# Editing a nanobody against a Fictibacillus DUF4279 protein

The surface this nanobody covers is a set of strands, lined with aromatic and charged side chains, and the loops beside them. It belongs to a DUF4279 domain-containing protein from an unclassified Fictibacillus.

Target: MNETQVKVYFSLFGDDFQINEVTRRLEVIPTDSYKKGDLISANSSIHRKETSWDYGTDYQNSLDVNEQLQQVMNQLRDKCSVINELQAEFGLASKIYIVIAMVNGQAPALYLEKDILTFASGIGAEIEVDFV

Starting nanobody: EVQLQASGGGLVQAGGSLRLSCAASRSIRGFRSMGWYRQAPGKQRELVASIVRYGSTDYPDSVKGRFAISRDNAENTVYLQMNSLKPEDTAVYYCNTESASRRDFWGQGTQVTVSS

This is the structural model for those sequences.
Amino acid sequence: MNETQVKVYFSLFGDDFQINEVTRRLEVIPTDSYKKGDLISANSSIHRKETSWDYGTDYQNSLDVNEQLQQVMNQLRDKCSVINELQAEFGLASKIYIVIAMVNGQAPALYLEKDILTFASGIGAEIEVDFV
Amino acid sequence: EVQLQASGGGLVQAGGSLRLSCAASRSIRGFRSMGWYRQAPGKQRELVASIVRYGSTDYPDSVKGRFAISRDNAENTVYLQMNSLKPEDTAVYYCNTESASRRDFWGQGTQVTVSS
């Protein structure tokens, strides 16, 4: 890849819960999901240690993480109440991941707008930036 | 990229104890989960302990009651306390974490050898 890439996803996770029930309650189709105990991939011996429901982007050429953050927010900004219900009912936690693959030293703008901060705070989500 | 390196292995007599340490290239406070794995010659790598951020632990029956995983965020370290060691525990031990960007990377582990 010749350009810096950004991937952003929201993760709702816990020990063992019904992924399909989360999908039904949120009315959002997850972009990825896995159960505790699954192998990370066919060629790995690493097992998933928690169950997860994820909604996010693929890697995209980007010099501004908000381009990917807003794609996630477009689906989730009005779901705080349901997310909080699910967290309480199933003992789940939540995180927003910003994954940055830098190329040629070009860092993307990393700026957290008020709507992201309000959303994360409203559901108790942490925000994690990961450089790859 | 997060890198995890196991250390603390050695030679110990059956019935003895060892404590392994897992050093991380960045703070472990934010990790959702950590695991200890082992691989004996000619065998597949197996999970022997896992811990999630809020402290829940899991162990296979082969080590349950003998091994204890813990994390110390202040020391930036994950530990595996191994008690009542048996010759069958002889293996190279590795630690690992699950992250969004994880590749299947197994850094150098630490050799544990249990003599009868």

Every verdict on binding comes from a prediction, and the structures are likewise computed rather than measured. Numbering is sequential along each chain, with no antibody scheme. All edits are to the binder, and each mutant is built on and compared with the running best.

## R32->K and D58->M

What do lysine and methionine do here? In CDR1, R32 touches target S11, F13, E50, S52 and K95. In CDR2, D58 pairs with target K36 and lies near target D15.

The pair is predicted to impair binding severely, leaving no reliable pose. Lysine may not reproduce arginine's hydrogen bonds, but losing the aspartate's salt bridge could also matter.

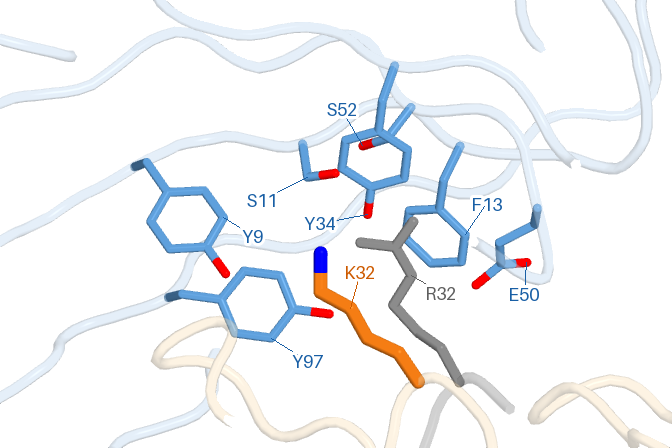
R32->K near target Y9, S11, F13 and E50, with the old side chain gray, the new one orange and target residues blue. Dashes in these pictures mark polar contacts in a single prediction; only those that persist from model to model count as bonds in the text.

## S33->M and S99->E

Can two serines grow? S33 in CDR1 rests against target K49, while S99 in CDR3 grazes target D130.

The calculation strongly disfavors this mutant and cannot place it with confidence. Crowding at 33 or repulsion between acids at 99 might be responsible.

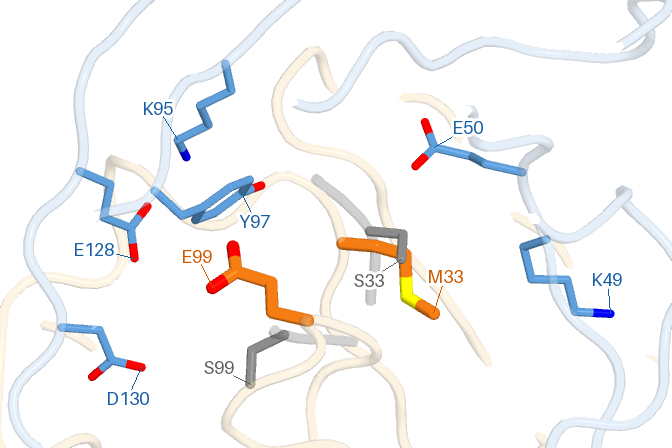
S33->M and S99->E with target K49, E128 and D130.

## S33->D and S50->D

How do two acids fare beside a lysine? S33 and CDR2's S50 both lie against target K49.

This mutant comes out behind in the prediction. Both aspartates touch that lysine, and D33 forms a salt bridge with it. In the framework, R45 gains a hydrogen bond to target S45, but Y37 loses one to target H47. Stripping water from two acids may cost more than the salt bridge returns.

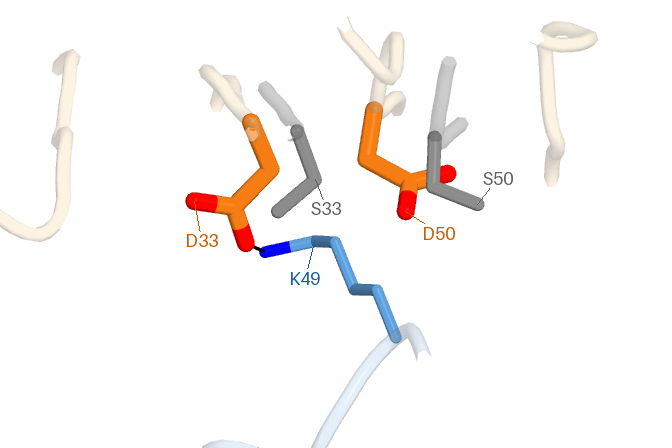
S33->D and S50->D beside target K49.

## R32->E and D104->T

What follows from reversing one charge and removing another? R32 pairs with target E50, and D104 in CDR3 sits against target I46.

The edits are expected to hurt badly, and no dependable pose emerges. Glutamate facing target E50 is a plausible cause, though the threonine's share is unknown.

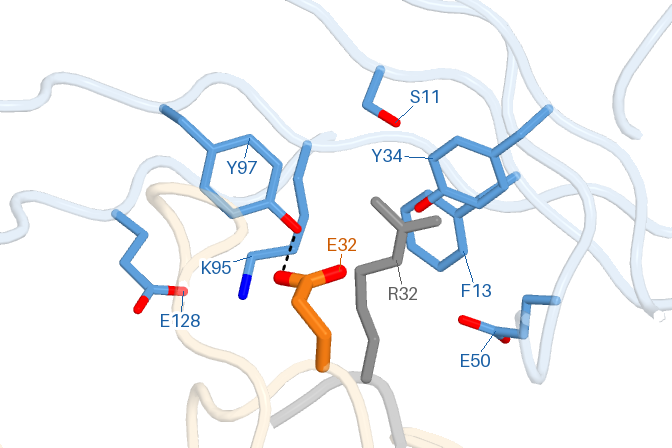
R32->E near target S11, F13, E50 and K95.

## E98->K and S99->D

Can CDR3's charges be rearranged? E98 forms a salt bridge with target R48, and S99 brushes target D130.

The prediction puts this mutant far behind, with its placement uncertain. Each edit would bring like charges together, so either could be responsible.

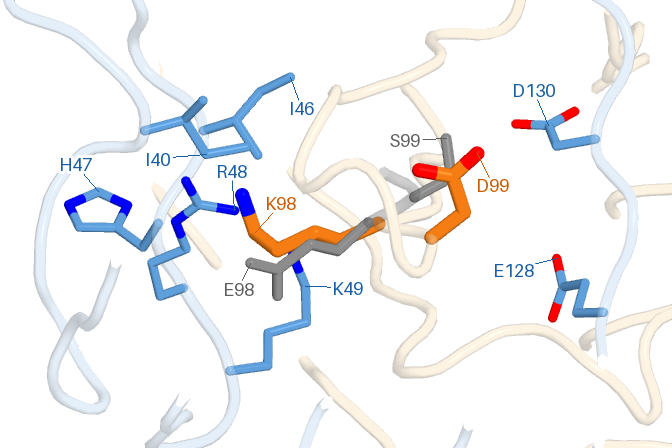
E98->K and S99->D laid onto the earlier pose, near target R48 and D130.

## R29->S and D104->L

What about dropping two charges? R29 in CDR1 has no lasting partner, and D104 lies against target I46.

Together the edits are predicted to improve binding greatly, and this mutant becomes the running best. S29 hydrogen-bonds to target E128 and, through backbone, to target K95. L104 packs against target I40 and I46, a greasy patch that probably suits leucine better than an acid.

The pose also shifts. Binder R26 gains a hydrogen bond to target F131, G30 switches from target K95 to E128, and R32 trades target S11 and F13 for Y9. Neither edit can take sole credit.

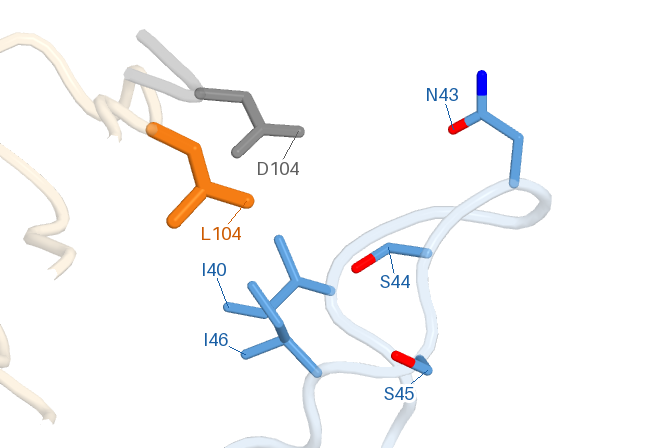
D104->L beside target I40 and I46.

## S27->Q

Does a longer polar side chain suit this CDR1 position? S27 only skims target E128.

Glutamine is predicted to be very harmful. It finds no steady partner, but the contacts do not explain so large a drop.

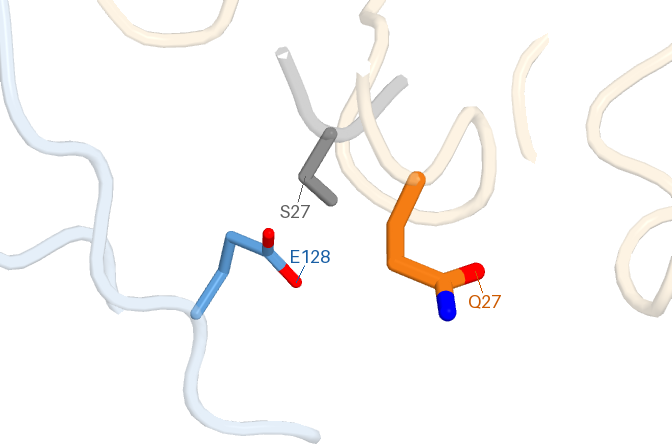
S27->Q near target E128.

## S50->D

How does this aspartate do alone? In the running best, S50 just reaches target K49.

The calculation disfavors it. D50 presses against the lysine without forming a salt bridge, while binder S101 and R102 lose contacts with target K7 and Y9. Both mutants carrying D50 trail, suggesting that an unpaired acid fits poorly here.

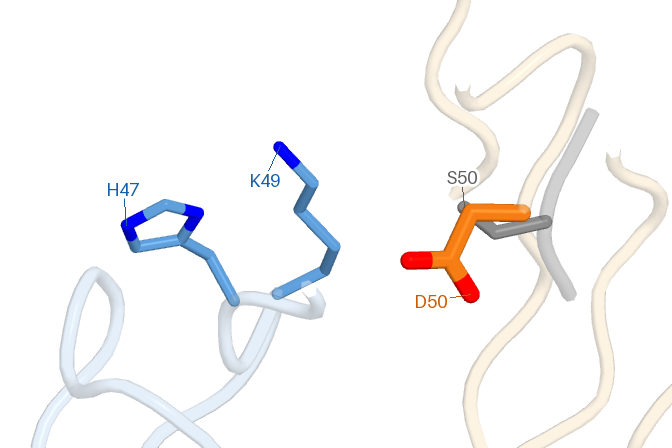
S50->D with target H47 and K49.

## V52->L and A100->V

Is there room for larger hydrophobic residues? V52 in CDR2 contacts target K49 and E50. A100 in CDR3 nestles against target Y97 and D130, with a backbone hydrogen bond to target Y9.

The pair is expected to hurt greatly, and the model settles on no trustworthy pose. At least one site may be too tight for the extra carbon.

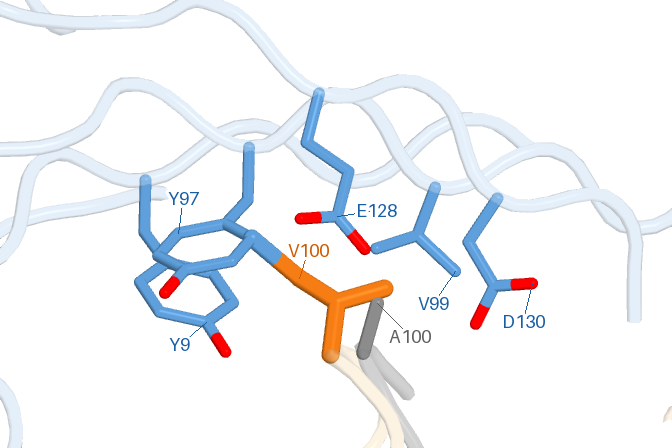
A100->V among target Y9, Y97, V99 and D130.

## R53->L and R102->K

What happens when two arginines are replaced? R53 in CDR2 hydrogen-bonds to target S11, S52 and Y97, touches F13 and pairs with E50. R102 in CDR3 rests on target Y9 and pairs with target D32 and D54.

Binding is predicted to be impaired. L53 keeps only target F13, while K102 keeps target Y9 and D54 and adds Y34. The pose shifts, with binder R26 and S29 losing hydrogen bonds as G30 and R32 regain earlier contacts. Losing R53's polar network is the likelier cause.

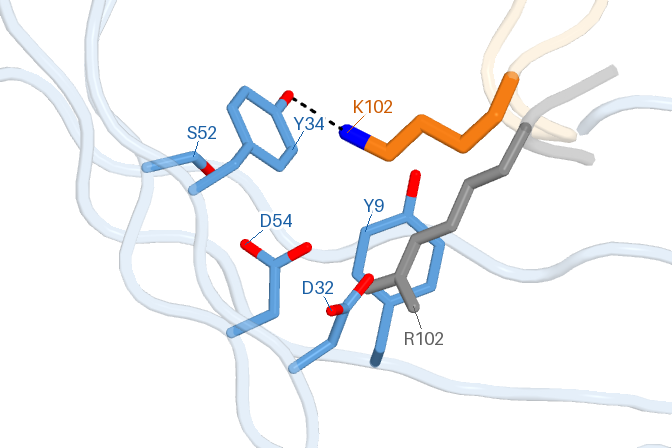
R102->K near target Y9, D32, Y34 and D54.

## D58->Y

What does an aromatic ring do at 58? In the current pose, D58 has no steady target contact.

Tyrosine is predicted to be helpful and joins the running best. It packs against target K36 and K49 and hydrogen-bonds to the latter's backbone. The lysines' long carbon stems probably give the ring a surface to lie on.

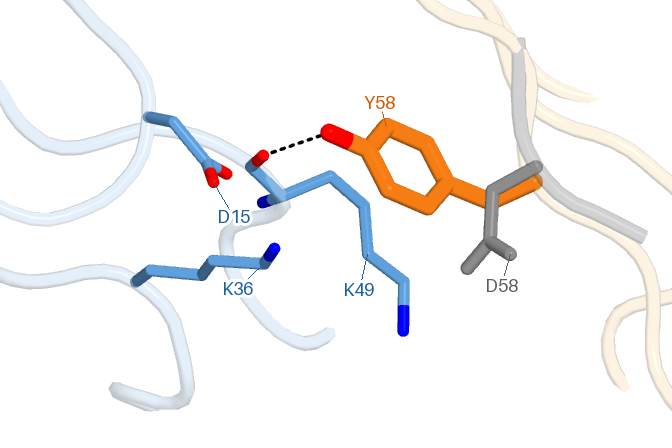
D58->Y with target D15, K36 and K49.

## R26->D and R53->E

Can acids stand in for these arginines? R26 in CDR1 pairs with target D130 and hydrogen-bonds to the backbone of target F131. R53 holds its network around target E50.

This mutant falls far behind in the prediction and has no convincing pose. Both edits would turn a salt bridge into repulsion.

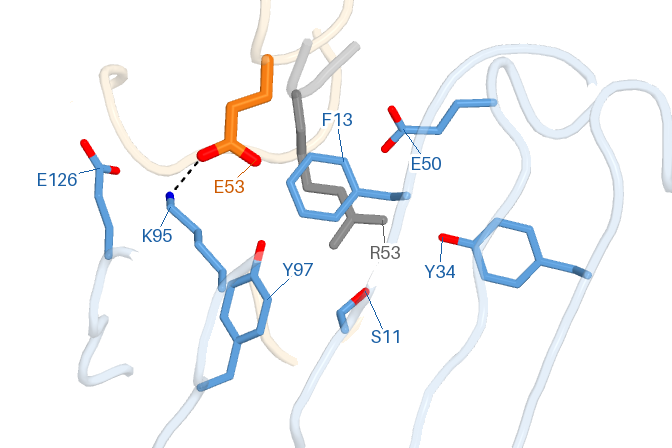
R53->E among target S11, F13, E50 and Y97.

## G30->E and L104->Y

How is added bulk received in two loops? G30 makes a backbone hydrogen bond to target E128, and L104 touches target I40.

The combination is predicted to be highly harmful, with no clear docking position. Glutamate may crowd or repel target E128, and tyrosine may overfill the isoleucine patch.

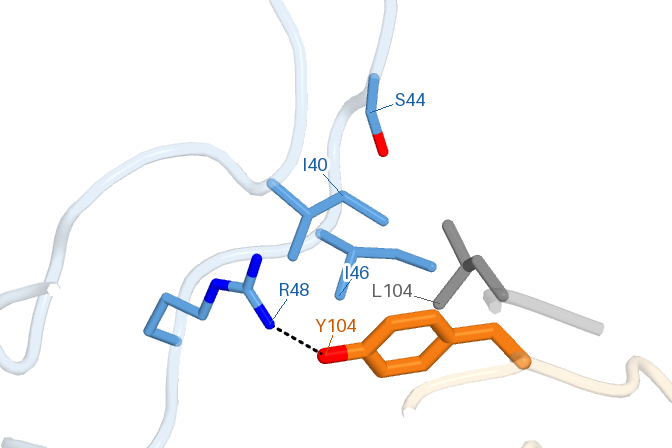
L104->Y near target I40, I46 and R48.

## Y54->S and R102->K

What does trimming these two side chains do? Y54 in CDR2 touches target A93 and hydrogen-bonds to the backbone of target G91. R102 contacts target Y9, D32 and D54, but also sits near the positive target K7.

The calculation favors this mutant, so both edits enter the running best. S54 only grazes target F13 and E50, and binder R53 stops packing against that glutamate. K102 keeps the arginine's three partners without the close approach to target K7. Less repulsion may help, though the serine's effect cannot be separated. Lysine's presence here also points to R53->L as the earlier pair's problem.

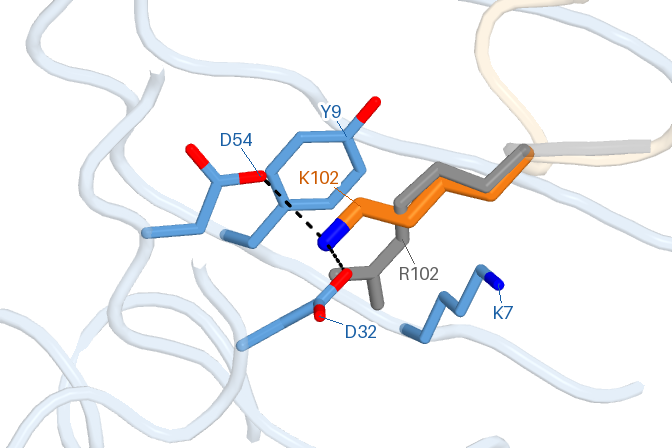
R102->K with target K7, Y9, D32 and D54.

## S29->R and N96->G

What if arginine returns while CDR3 gains a glycine? S29 hydrogen-bonds to target K95 and E128, and N96 lightly touches target I46.

The edits are expected to hurt. R29 keeps the backbone bond to target K95, but both it and G30 lack the bonds to target E128, and G96 has no steady contact. Serine may seat CDR1 better, although glycine could also loosen CDR3.

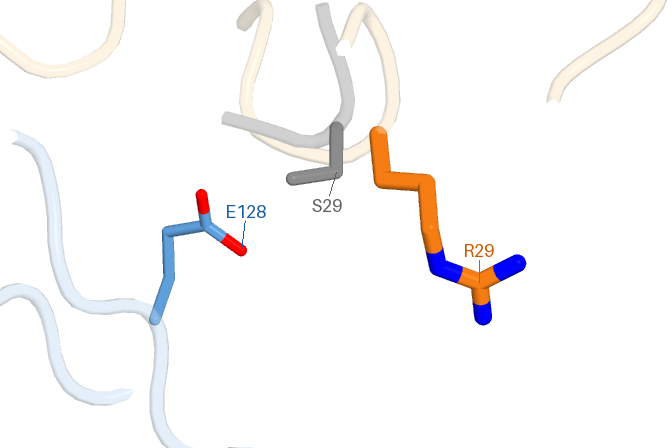
S29->R beside target E128.

## G30->Y

Can a ring replace this glycine? G30 meets target E128 through a backbone hydrogen bond.

Tyrosine is strongly disfavored by the calculation, which leaves the pose unresolved. With the earlier G30->E mutant, this suggests that the position has little room or needs glycine's backbone flexibility.

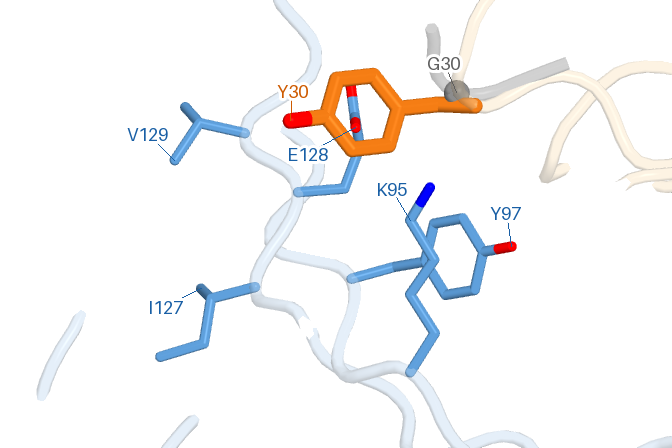
G30->Y laid onto the earlier pose, near target K95, Y97 and E128.

## What the predictions favor

The best design carries R29->S, Y54->S, D58->Y, R102->K and D104->L. It is predicted to bind far better than the start, with a confidently modelled interface.

Final nanobody: EVQLQASGGGLVQAGGSLRLSCAASRSISGFRSMGWYRQAPGKQRELVASIVRSGSTYYPDSVKGRFAISRDNAENTVYLQMNSLKPEDTAVYYCNTESASKRLFWGQGTQVTVSS

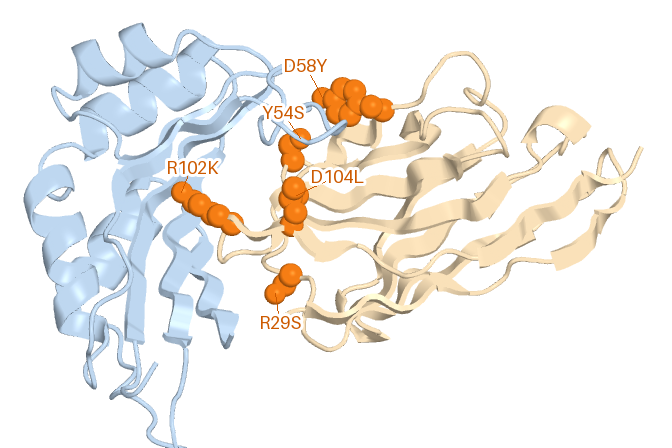
The final complex, with the target pale blue, the binder pale orange and changed side chains as orange spheres.

On the target's strands, the predictions favor matched charges and hydrogen bonds. Binder R26 meets target D130, R32 meets target D54, and K102 meets target D32 and D54. Binder R53 links target S11, S52 and Y97 with E50 in the neighboring loop. Small residues, S29 and G30, fit beside target E128, as A100 does beside target Y97.

On the loops, they favor packing. Binder L104 and framework Y37 and W106 cover the patch formed by target I40 and I46, while Y58 lies on target K36 and K49. Binder E98 supplies the acid for target R48.

The predictions argue against glutamine at 27, tyrosine at 30 and aspartate at 50, each tested alone. Less certainly, since those edits came in pairs, they also warn against reversing paired charges and enlarging snug side chains.